# Designing a minibinder against a multidrug ABC transporter ATP-binding protein

The target is a multidrug ABC transporter ATP-binding protein from Alphaproteobacteria.

Target sequence: MNSLHVVDLTKFYEDMPALETVSFEAISGEFIGLLGANGAGKSTLIKCLSGVLAPSSGNVFFNENSIVSNRTRCQYSIGYLPESPSGYEELTVTEFIKFSAASHGLSGTEYKQAVLLALEDLQLKPLSKSRLADLSKGLRQRVWLAQALVHNPDILFLDEPTDGLDPIQKVALRRYILEISRDKIVIMSTHILEEAEAMCGRLLVMNEGRIVKDGPTNDFLDGFGKLESSIIDYAS

Starting binder sequence: SLEEFKKMVQEVYYNIMNNGSGNAEEFIEILEEYIERIKLSDDDLDEDDIEMLEEIEEIIEKLKKYVKKQ

This is the structural model for those sequences.
Amino acid sequence: MNSLHVVDLTKFYEDMPALETVSFEAISGEFIGLLGANGAGKSTLIKCLSGVLAPSSGNVFFNENSIVSNRTRCQYSIGYLPESPSGYEELTVTEFIKFSAASHGLSGTEYKQAVLLALEDLQLKPLSKSRLADLSKGLRQRVWLAQALVHNPDILFLDEPTDGLDPIQKVALRRYILEISRDKIVIMSTHILEEAEAMCGRLLVMNEGRIVKDGPTNDFLDGFGKLESSIIDYAS
Amino acid sequence: SLEEFKKMVQEVYYNIMNNGSGNAEEFIEILEEYIERIKLSDDDLDEDDIEMLEEIEEIIEKLKKYVKKQ
Repeated sequence: MNSLHVVDLTKFYEDMPALETVSFEAISGEFIGLLGANGAGKSTLIKCLSGVLAPSSGNVFFNENSIVSNRTRCQYSIGYLPESPSGYEELTVTEFIKFSAASHGLSGTEYKQAVLLALEDLQLKPLSKSRLADLSKGLRQRVWLAQALVHNPDILFLDEPTDGLDPIQKVALRRYILEISRDKIVIMSTHILEEAEAMCGRLLVMNEGRIVKDGPTNDFLDGFGKLESSIIDYAS
Repeated sequence: SLEEFKKMVQEVYYNIMNNGSGNAEEFIEILEEYIERIKLSDDDLDEDDIEMLEEIEEIIEKLKKYVKKQ
């Protein structure tokens, strides 16, 4: 069983606060929906949790290891899917997946099997030699998800993973994410309330860099099993 | 981007050389395949591309020496 322990996590851009003393805990098997308006701090939080962005103060522990002081070791267990993923456009699909496997410490037979499975599970073999620059948004999203999963992480940070996909692609991706997430800690940001209802057992609601709600999803549902849109709108 | 790729390459190299990640041979193969693809492509290479390829070739040679010492 793995645990995530977030302690007073704070982030400033110059003098502007993006996160203000964010604290919470999570354990294996939790699928957490991260909700909030644009600018509430969701992407900044996910970047700090994944080790991509250094916080201004506070700490993040994966089990007994600090992501702040042992970043690379923690990142071997972390899968990160950024919002609207871009970059590495010059790489082919296979090059990008191989780089991710190597950057997360895989070697030998494990490395070779992981790369093959990632390409198979997300139906990327026909695209093996395609450059990321030449892929549609939906195909690029599948490649970036394969990158996040190739090393079989214990914790997933997913920033708007279905954004911009058509409805059939969204349904397919949601099912896949749920299937591969059963034994993991998952934190998924979304603005799509139906996604949170369908996928998340717990919600964290952010406003102005703070967590303002944290609880089982069922506590926030109305009598018809729906989340009200006001759950993420504190400005009005 | 080119700088994100350079940073990734440098981080993997650092972990092999200082933290013993154990995947030097896999990383050499990855870098050699990348360089071969770029050199065989019809795309024009600018000065930044050439400099990057030279930096990657230096990393490959250092990794090969490291593997021989193991």

All structures and binding effects here are computed rather than measured, so they may be mistaken.

## Helices 1 and 2 along the target loop

What happens when E4->F + R37->K places an aromatic ring in the binder's helix 1 and exchanges one basic residue for another in helix 2?

The variant ranks far worse than the starting design, which remains the parent sequence. Originally, binder E4 rests against target Y88, while binder R37 forms a salt bridge with target E95, hydrogen bonds to the E90 backbone and lies against T92. The variant cannot be placed reliably on the target, and the two mutations' effects cannot be separated.

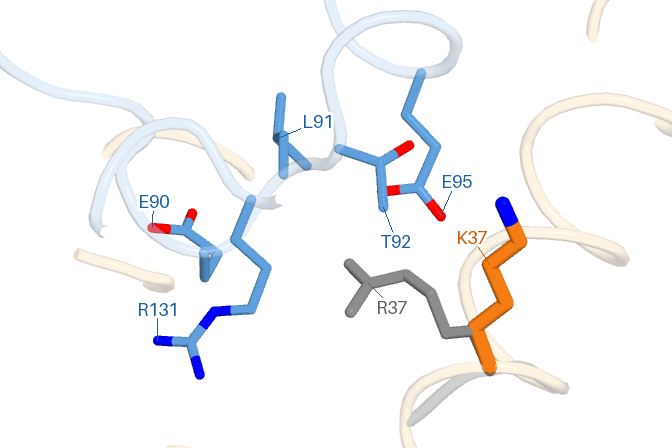
R37->K near target E90, T92 and E95, with the variant laid onto the parent's pose, the old side chain gray, the new one orange and target residues blue. In every panel, a dashed line is a polar contact in that particular model; a bond that most other predictions lack is treated as absent in the text.

How does Y34->F, which removes a hydroxyl from helix 2, affect the design?

The modelled interface improves, and F34 joins the parent sequence. The tyrosine contacts target L91, whereas phenylalanine also settles against E90 and E95. Without a hydroxyl that needs room and a hydrogen-bonding partner, the ring probably fits more closely among the leucine and the carbon portions of the glutamates.

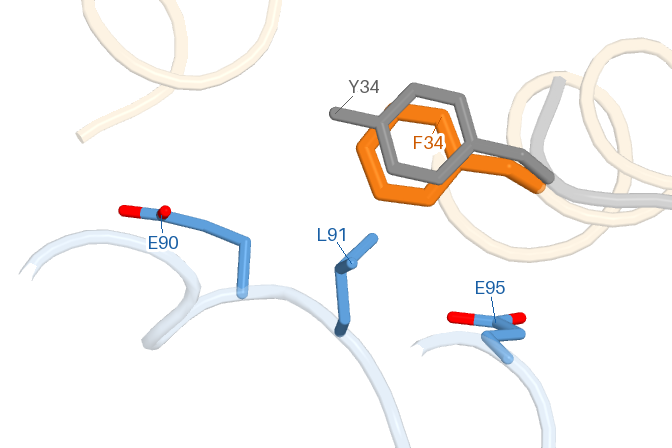
Y34->F beside target E90, L91 and E95.

## The end of helix 1 and the surface of helix 3

What follows from N19->M, which replaces a polar amide at the end of helix 1 with a flexible, nonpolar chain?

This variant comes out behind in the prediction and is set aside. Binder N19 has no consistent partner, while methionine reaches target T72, and binder N15 gains packing and a hydrogen bond with that same threonine. These additions do not explain the result, but they show that more contact need not mean a better design.

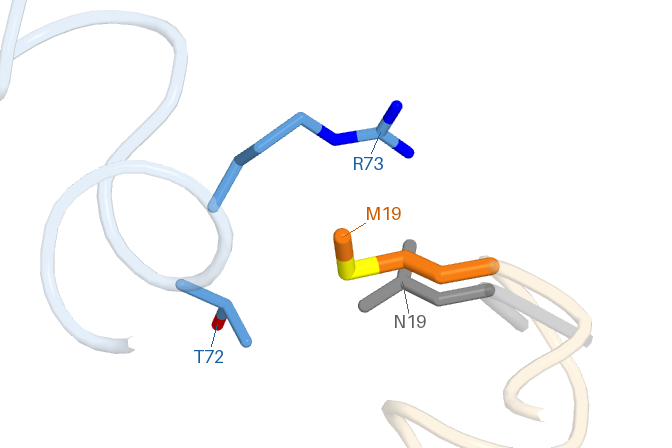
N19->M with target T72 and R73.

Does reversing a charge on helix 3 with K65->E matter?

The mutation is predicted to be harmless but brings no advantage, so the parent sequence keeps K65. Neither side chain engages the target in a lasting way, which plausibly explains why either charge is tolerated.

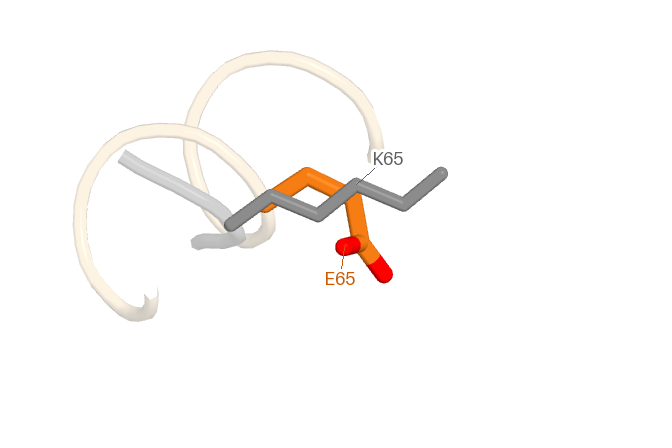
K65->E, with no target residue near enough to be drawn.

How does a branched hydrophobic side chain fare in helix 1, through N19->L?

It ranks worse, and N19 stays. Like methionine, leucine leans on target T72, a contact the asparagine lacks. The contacts again offer no cause, though both results would fit a partly exposed position where a polar group is more comfortable than a greasy one.

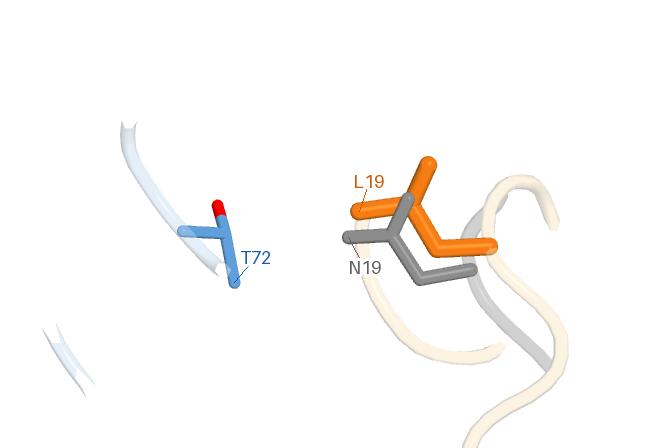
N19->L next to target T72.

## The binder loop and the central helical face

What is the effect of G22->R + R37->E, adding a positive charge to the binder loop and reversing one on helix 2?

The pair is strongly disfavored by the calculation and is dropped. In the parent sequence, G22 only grazes target S107, while R37 pairs with target E95. No dependable binding arrangement emerges for the variant. Repulsion between the new glutamate and target E90 and E95 is a reasonable inference, although the loop mutation may also contribute.

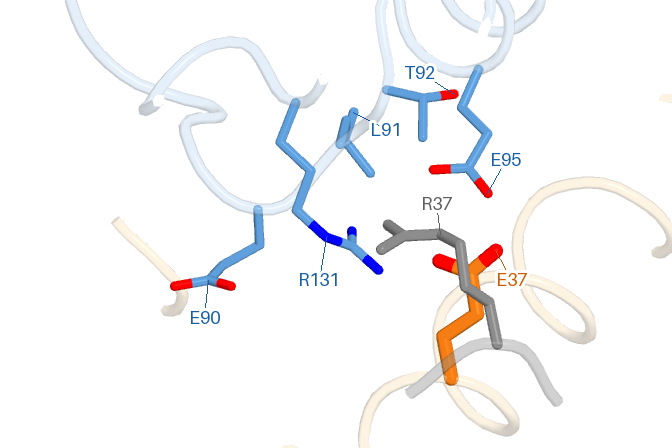
R37->E among target E90, T92, E95 and R131.

Where does I30->V rank, with one carbon trimmed from a side chain in the middle of helix 2?

It ranks better and becomes the parent sequence. Just before this mutation, isoleucine contacts target K98, whereas valine nestles against E95, K98 and F99. Binder R37 also gains packing with target E95, and binder N15 with target T72. The smaller side chain may let the binder's helix sit closer to the target's.

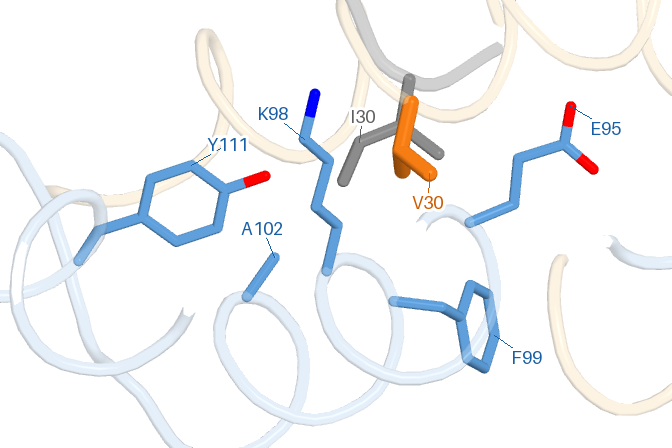
I30->V facing target E95, K98, F99, A102 and Y111.

What does a size reduction do in helix 1, with F5->A?

The modelled interface deteriorates sharply, so F5 is retained. Its ring spans target Y88, L91 and F99, while alanine scarcely reaches L91. Binder V9 also loses target F99, and binder S1 loses its backbone hydrogen bond to target E89. New contacts, including binder L31 with target F99, apparently cannot replace a large ring covering this hydrophobic patch.

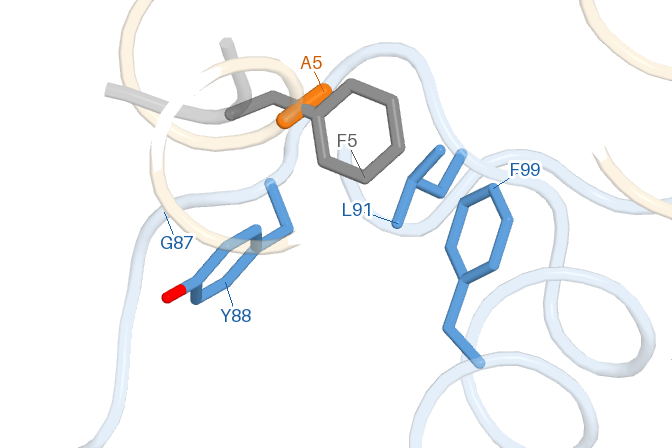
F5->A with target G87, Y88, L91 and F99.

How does the design respond to E26->D, which shortens an acidic side chain near the start of helix 2?

The variant comes out far behind in the prediction, leaving E26 in place. Glutamate lies along target S107 and Y111 and hydrogen bonds to the G108 backbone. Aspartate preserves that bond and the Y111 contact but gives up S107, while binder N23 gains contacts with target A102, L106 and S107. Holding the bond with a shorter chain may force a less suitable placement, though the contacts explain the size of the effect poorly.

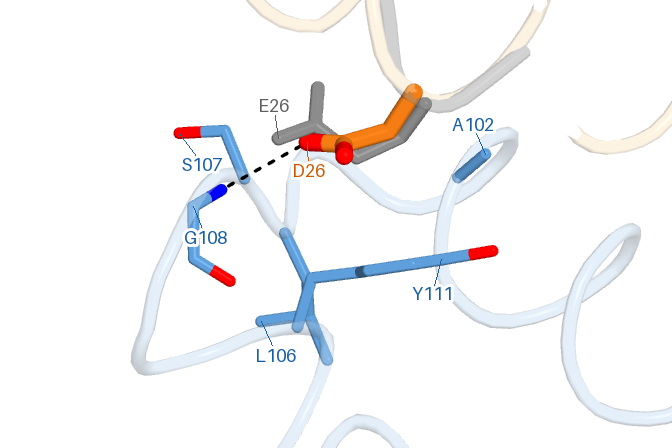
E26->D beside target L106, S107, G108 and Y111.

## The polar rim of the interface

What comes of putting a short, neutral amide into helix 2 with R37->N?

The mutation is predicted to be harmful and is not kept. Asparagine hydrogen bonds to target E95, but the arginine's salt bridge, its bond to the target E90 backbone and its packing against T92 and E95 all disappear. A small amide seems able to do only part of the work of the long, charged side chain.

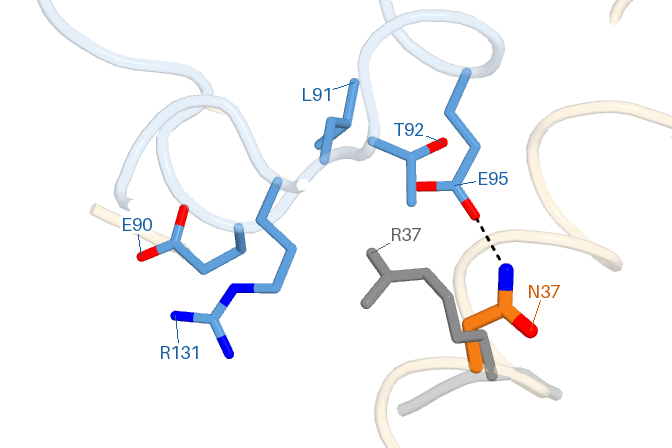
R37->N near target E90, T92 and E95.

And if a second helix 2 mutation accompanies it, in E33->L + R37->N?

This variant ranks far worse than the parent sequence and is discarded. It removes the charges behind the salt bridges from binder E33 to target K98 and from binder R37 to target E95, and its position on the target becomes uncertain. Because R37->N alone costs less, E33->L probably adds to the damage, at least in this combination.

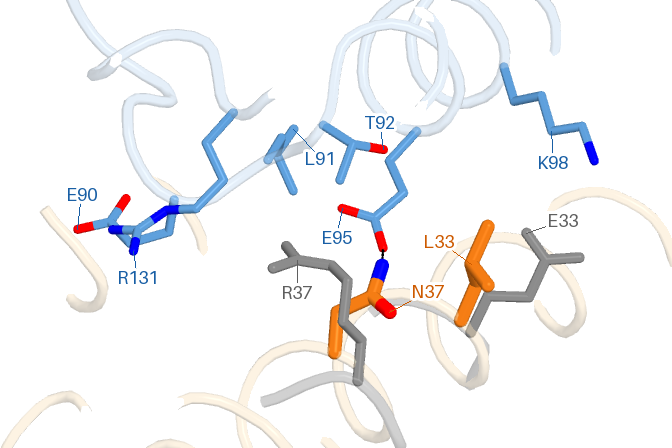
E33->L + R37->N with target E90, T92, E95 and K98.

What difference does L2->V make, exchanging one aliphatic residue for another at the start of helix 1?

The calculation heavily disfavors it, and L2 remains. Leucine rests on target E90, whereas valine finds no stable partner, and the salt bridge between binder D43 and target R131 is lost as well. Leucine's extra reach appears to matter here. Valine's weaker tendency to form helices could also play a part.

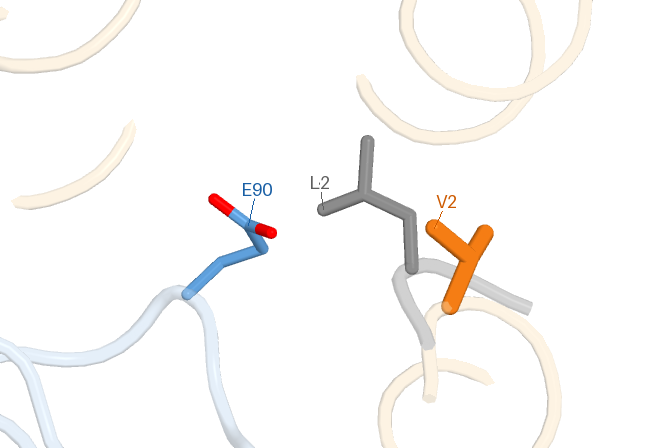
L2->V beside target E90.

How does E29->D, shortening another glutamate of helix 2, compare with the parent sequence?

The ranking is essentially unchanged, and E29 is kept. This glutamate only skims target K98 and Y111, and aspartate makes no persistent contact. Binder R37 also loses its packing against target E95, without evident cost. Unlike binder E26, this residue seems too peripheral for its length to matter much.

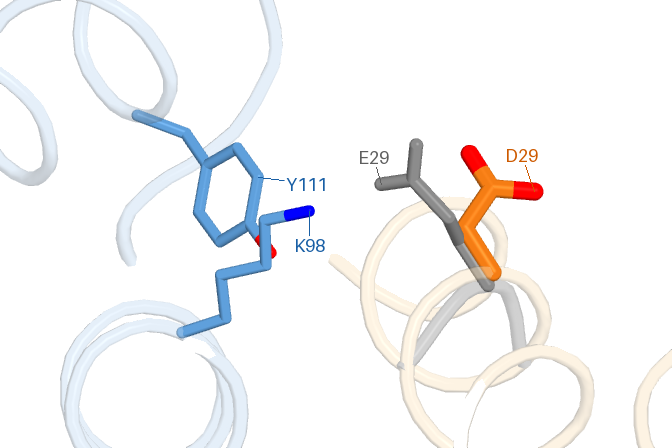
E29->D with target K98 and Y111.

What happens when G22->A adds a methyl group to the binder loop?

The two designs come out about level in the prediction, so the parent sequence stands. Both residues just brush target S107, suggesting that the loop does not depend on glycine's flexibility. The salt bridge from binder D43 to target R131 disappears here too, so its loss alone is unlikely to explain the L2->V result.

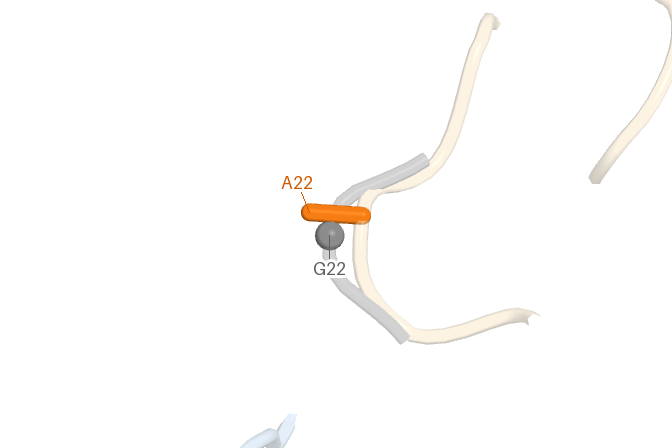
G22->A, with no target residue close enough to appear.

## Helix 2 opposite target E90 to E95

How does R37->Q fare, with an amide one carbon longer than asparagine?

It is predicted to be very harmful, and R37 stays. The arginine's network with target E90, T92 and E95 gives way to a complex that cannot be modelled with confidence. Losing the charged guanidinium group is a likely factor, but there are no contacts to show why glutamine does worse than asparagine.

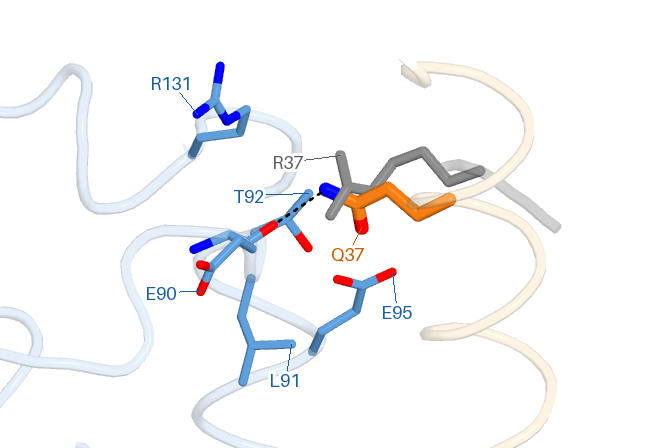
R37->Q among target E90, T92, E95 and R131.

What does R37->K do on its own, preserving the positive charge?

The variant ranks much worse and is not carried forward. Lysine keeps the salt bridge to target E95 but loses the E90 backbone hydrogen bond and the packing on T92 and E95. Binder S1 and L2 lose their contacts with target E89 and E90, and binder E33 ends up near the like-charged target E95. Charge alone is evidently insufficient: arginine's flat head, able to donate hydrogen bonds in several directions, probably helps set the binder's position.

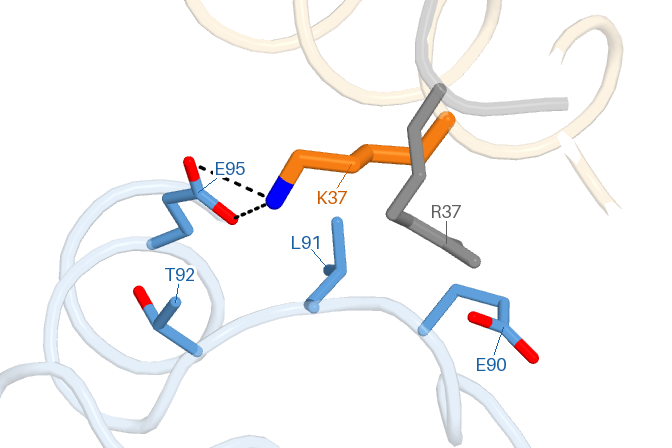
R37->K near target E90, L91, T92 and E95, with the old binder laid onto the new pose.

With valine now at binder position 30, what is the result of restoring the hydroxyl through F34->Y?

The modelled interface deteriorates greatly, so F34 is retained. Tyrosine keeps target L91 but loses E90 and E95, and binder S1 and L2 again part from target E89 and E90. This agrees with the earlier comparison at this position and suggests that accommodating the hydroxyl also disturbs the start of helix 1.

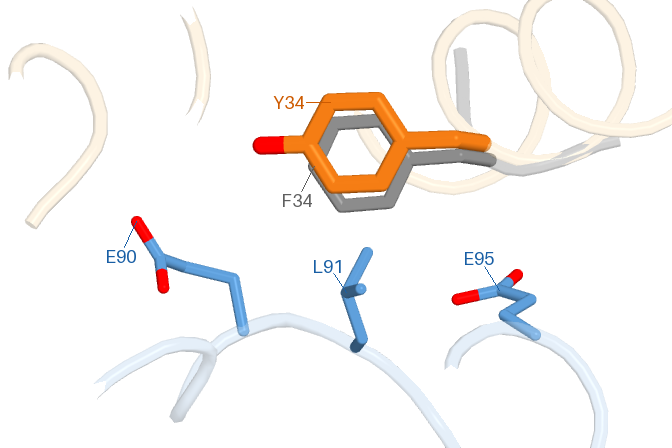
F34->Y against target E90, L91 and E95.

## Helix 1 and the adjoining loop

How does I16->M + G22->E perform, with an unbranched side chain in helix 1 and an acid in the loop?

The pair comes out ahead in the prediction, and both mutations enter the parent sequence. Binder I16 has no regular partner, while methionine lightly touches target A102. Binder E22, like the glycine, hardly meets target S107. Elsewhere, binder N23 gains packing and a backbone hydrogen bond with target L106, and binder V12 takes up contact with target F99 as binder M8 lets go. The benefit may therefore be indirect, and neither mutation can be credited alone.

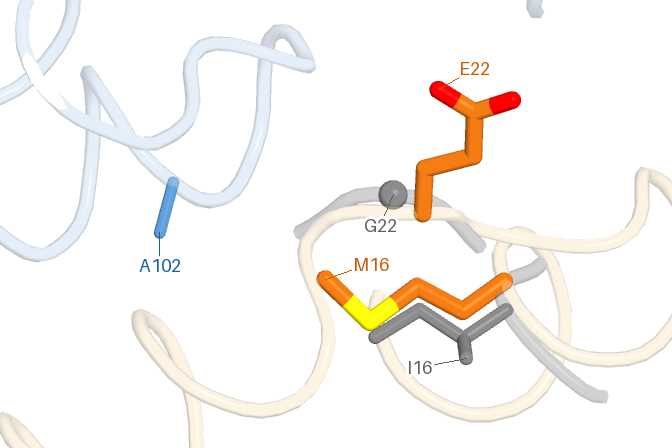
I16->M + G22->E with target A102.

## What this target wants from a binder

The best design overall carries I16->M + G22->E + I30->V + Y34->F. It ranks far better than the start, and its interface is predicted with confidence.

Final binder sequence: SLEEFKKMVQEVYYNMMNNGSENAEEFIEVLEEFIERIKLSDDDLDEDDIEMLEEIEEIIEKLKKYVKKQ

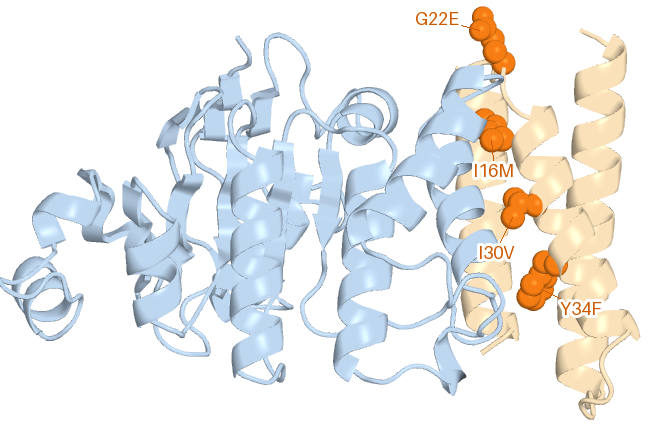
The whole final complex, with the target pale blue, the binder pale orange and the side chains that differ from the start as orange spheres.

The predictions favor a closely fitted hydrophobic face over target Y88, L91 and F99. On the binder, that means a large ring at position 5, phenylalanine over tyrosine at 34 and valine over isoleucine at 30, with leucine at 2 reaching target E90. Binder M8, V9, V12 and F27 complete this face, although no variant tests them.

Around that face, the calculation favors polar side chains of particular length and shape. Binder position 37 calls for arginine, which links target E95 to the E90 backbone and outranks every replacement tried. Position 26 prefers glutamate to aspartate beside target S107, G108 and Y111. An acid at binder position 33, opposite target K98, appears useful on less direct evidence, and binder N23 supplies hydrogen bonds to the backbone of target A102 and L106. Binder M16 and E22 are favored as a pair.

The predictions argue against shrinking binder L2, F5 or E26, treating lysine as equivalent to R37, or putting methionine or leucine at position 19. They leave more freedom at binder positions 22, 29 and 65, which make little or no contact with the target.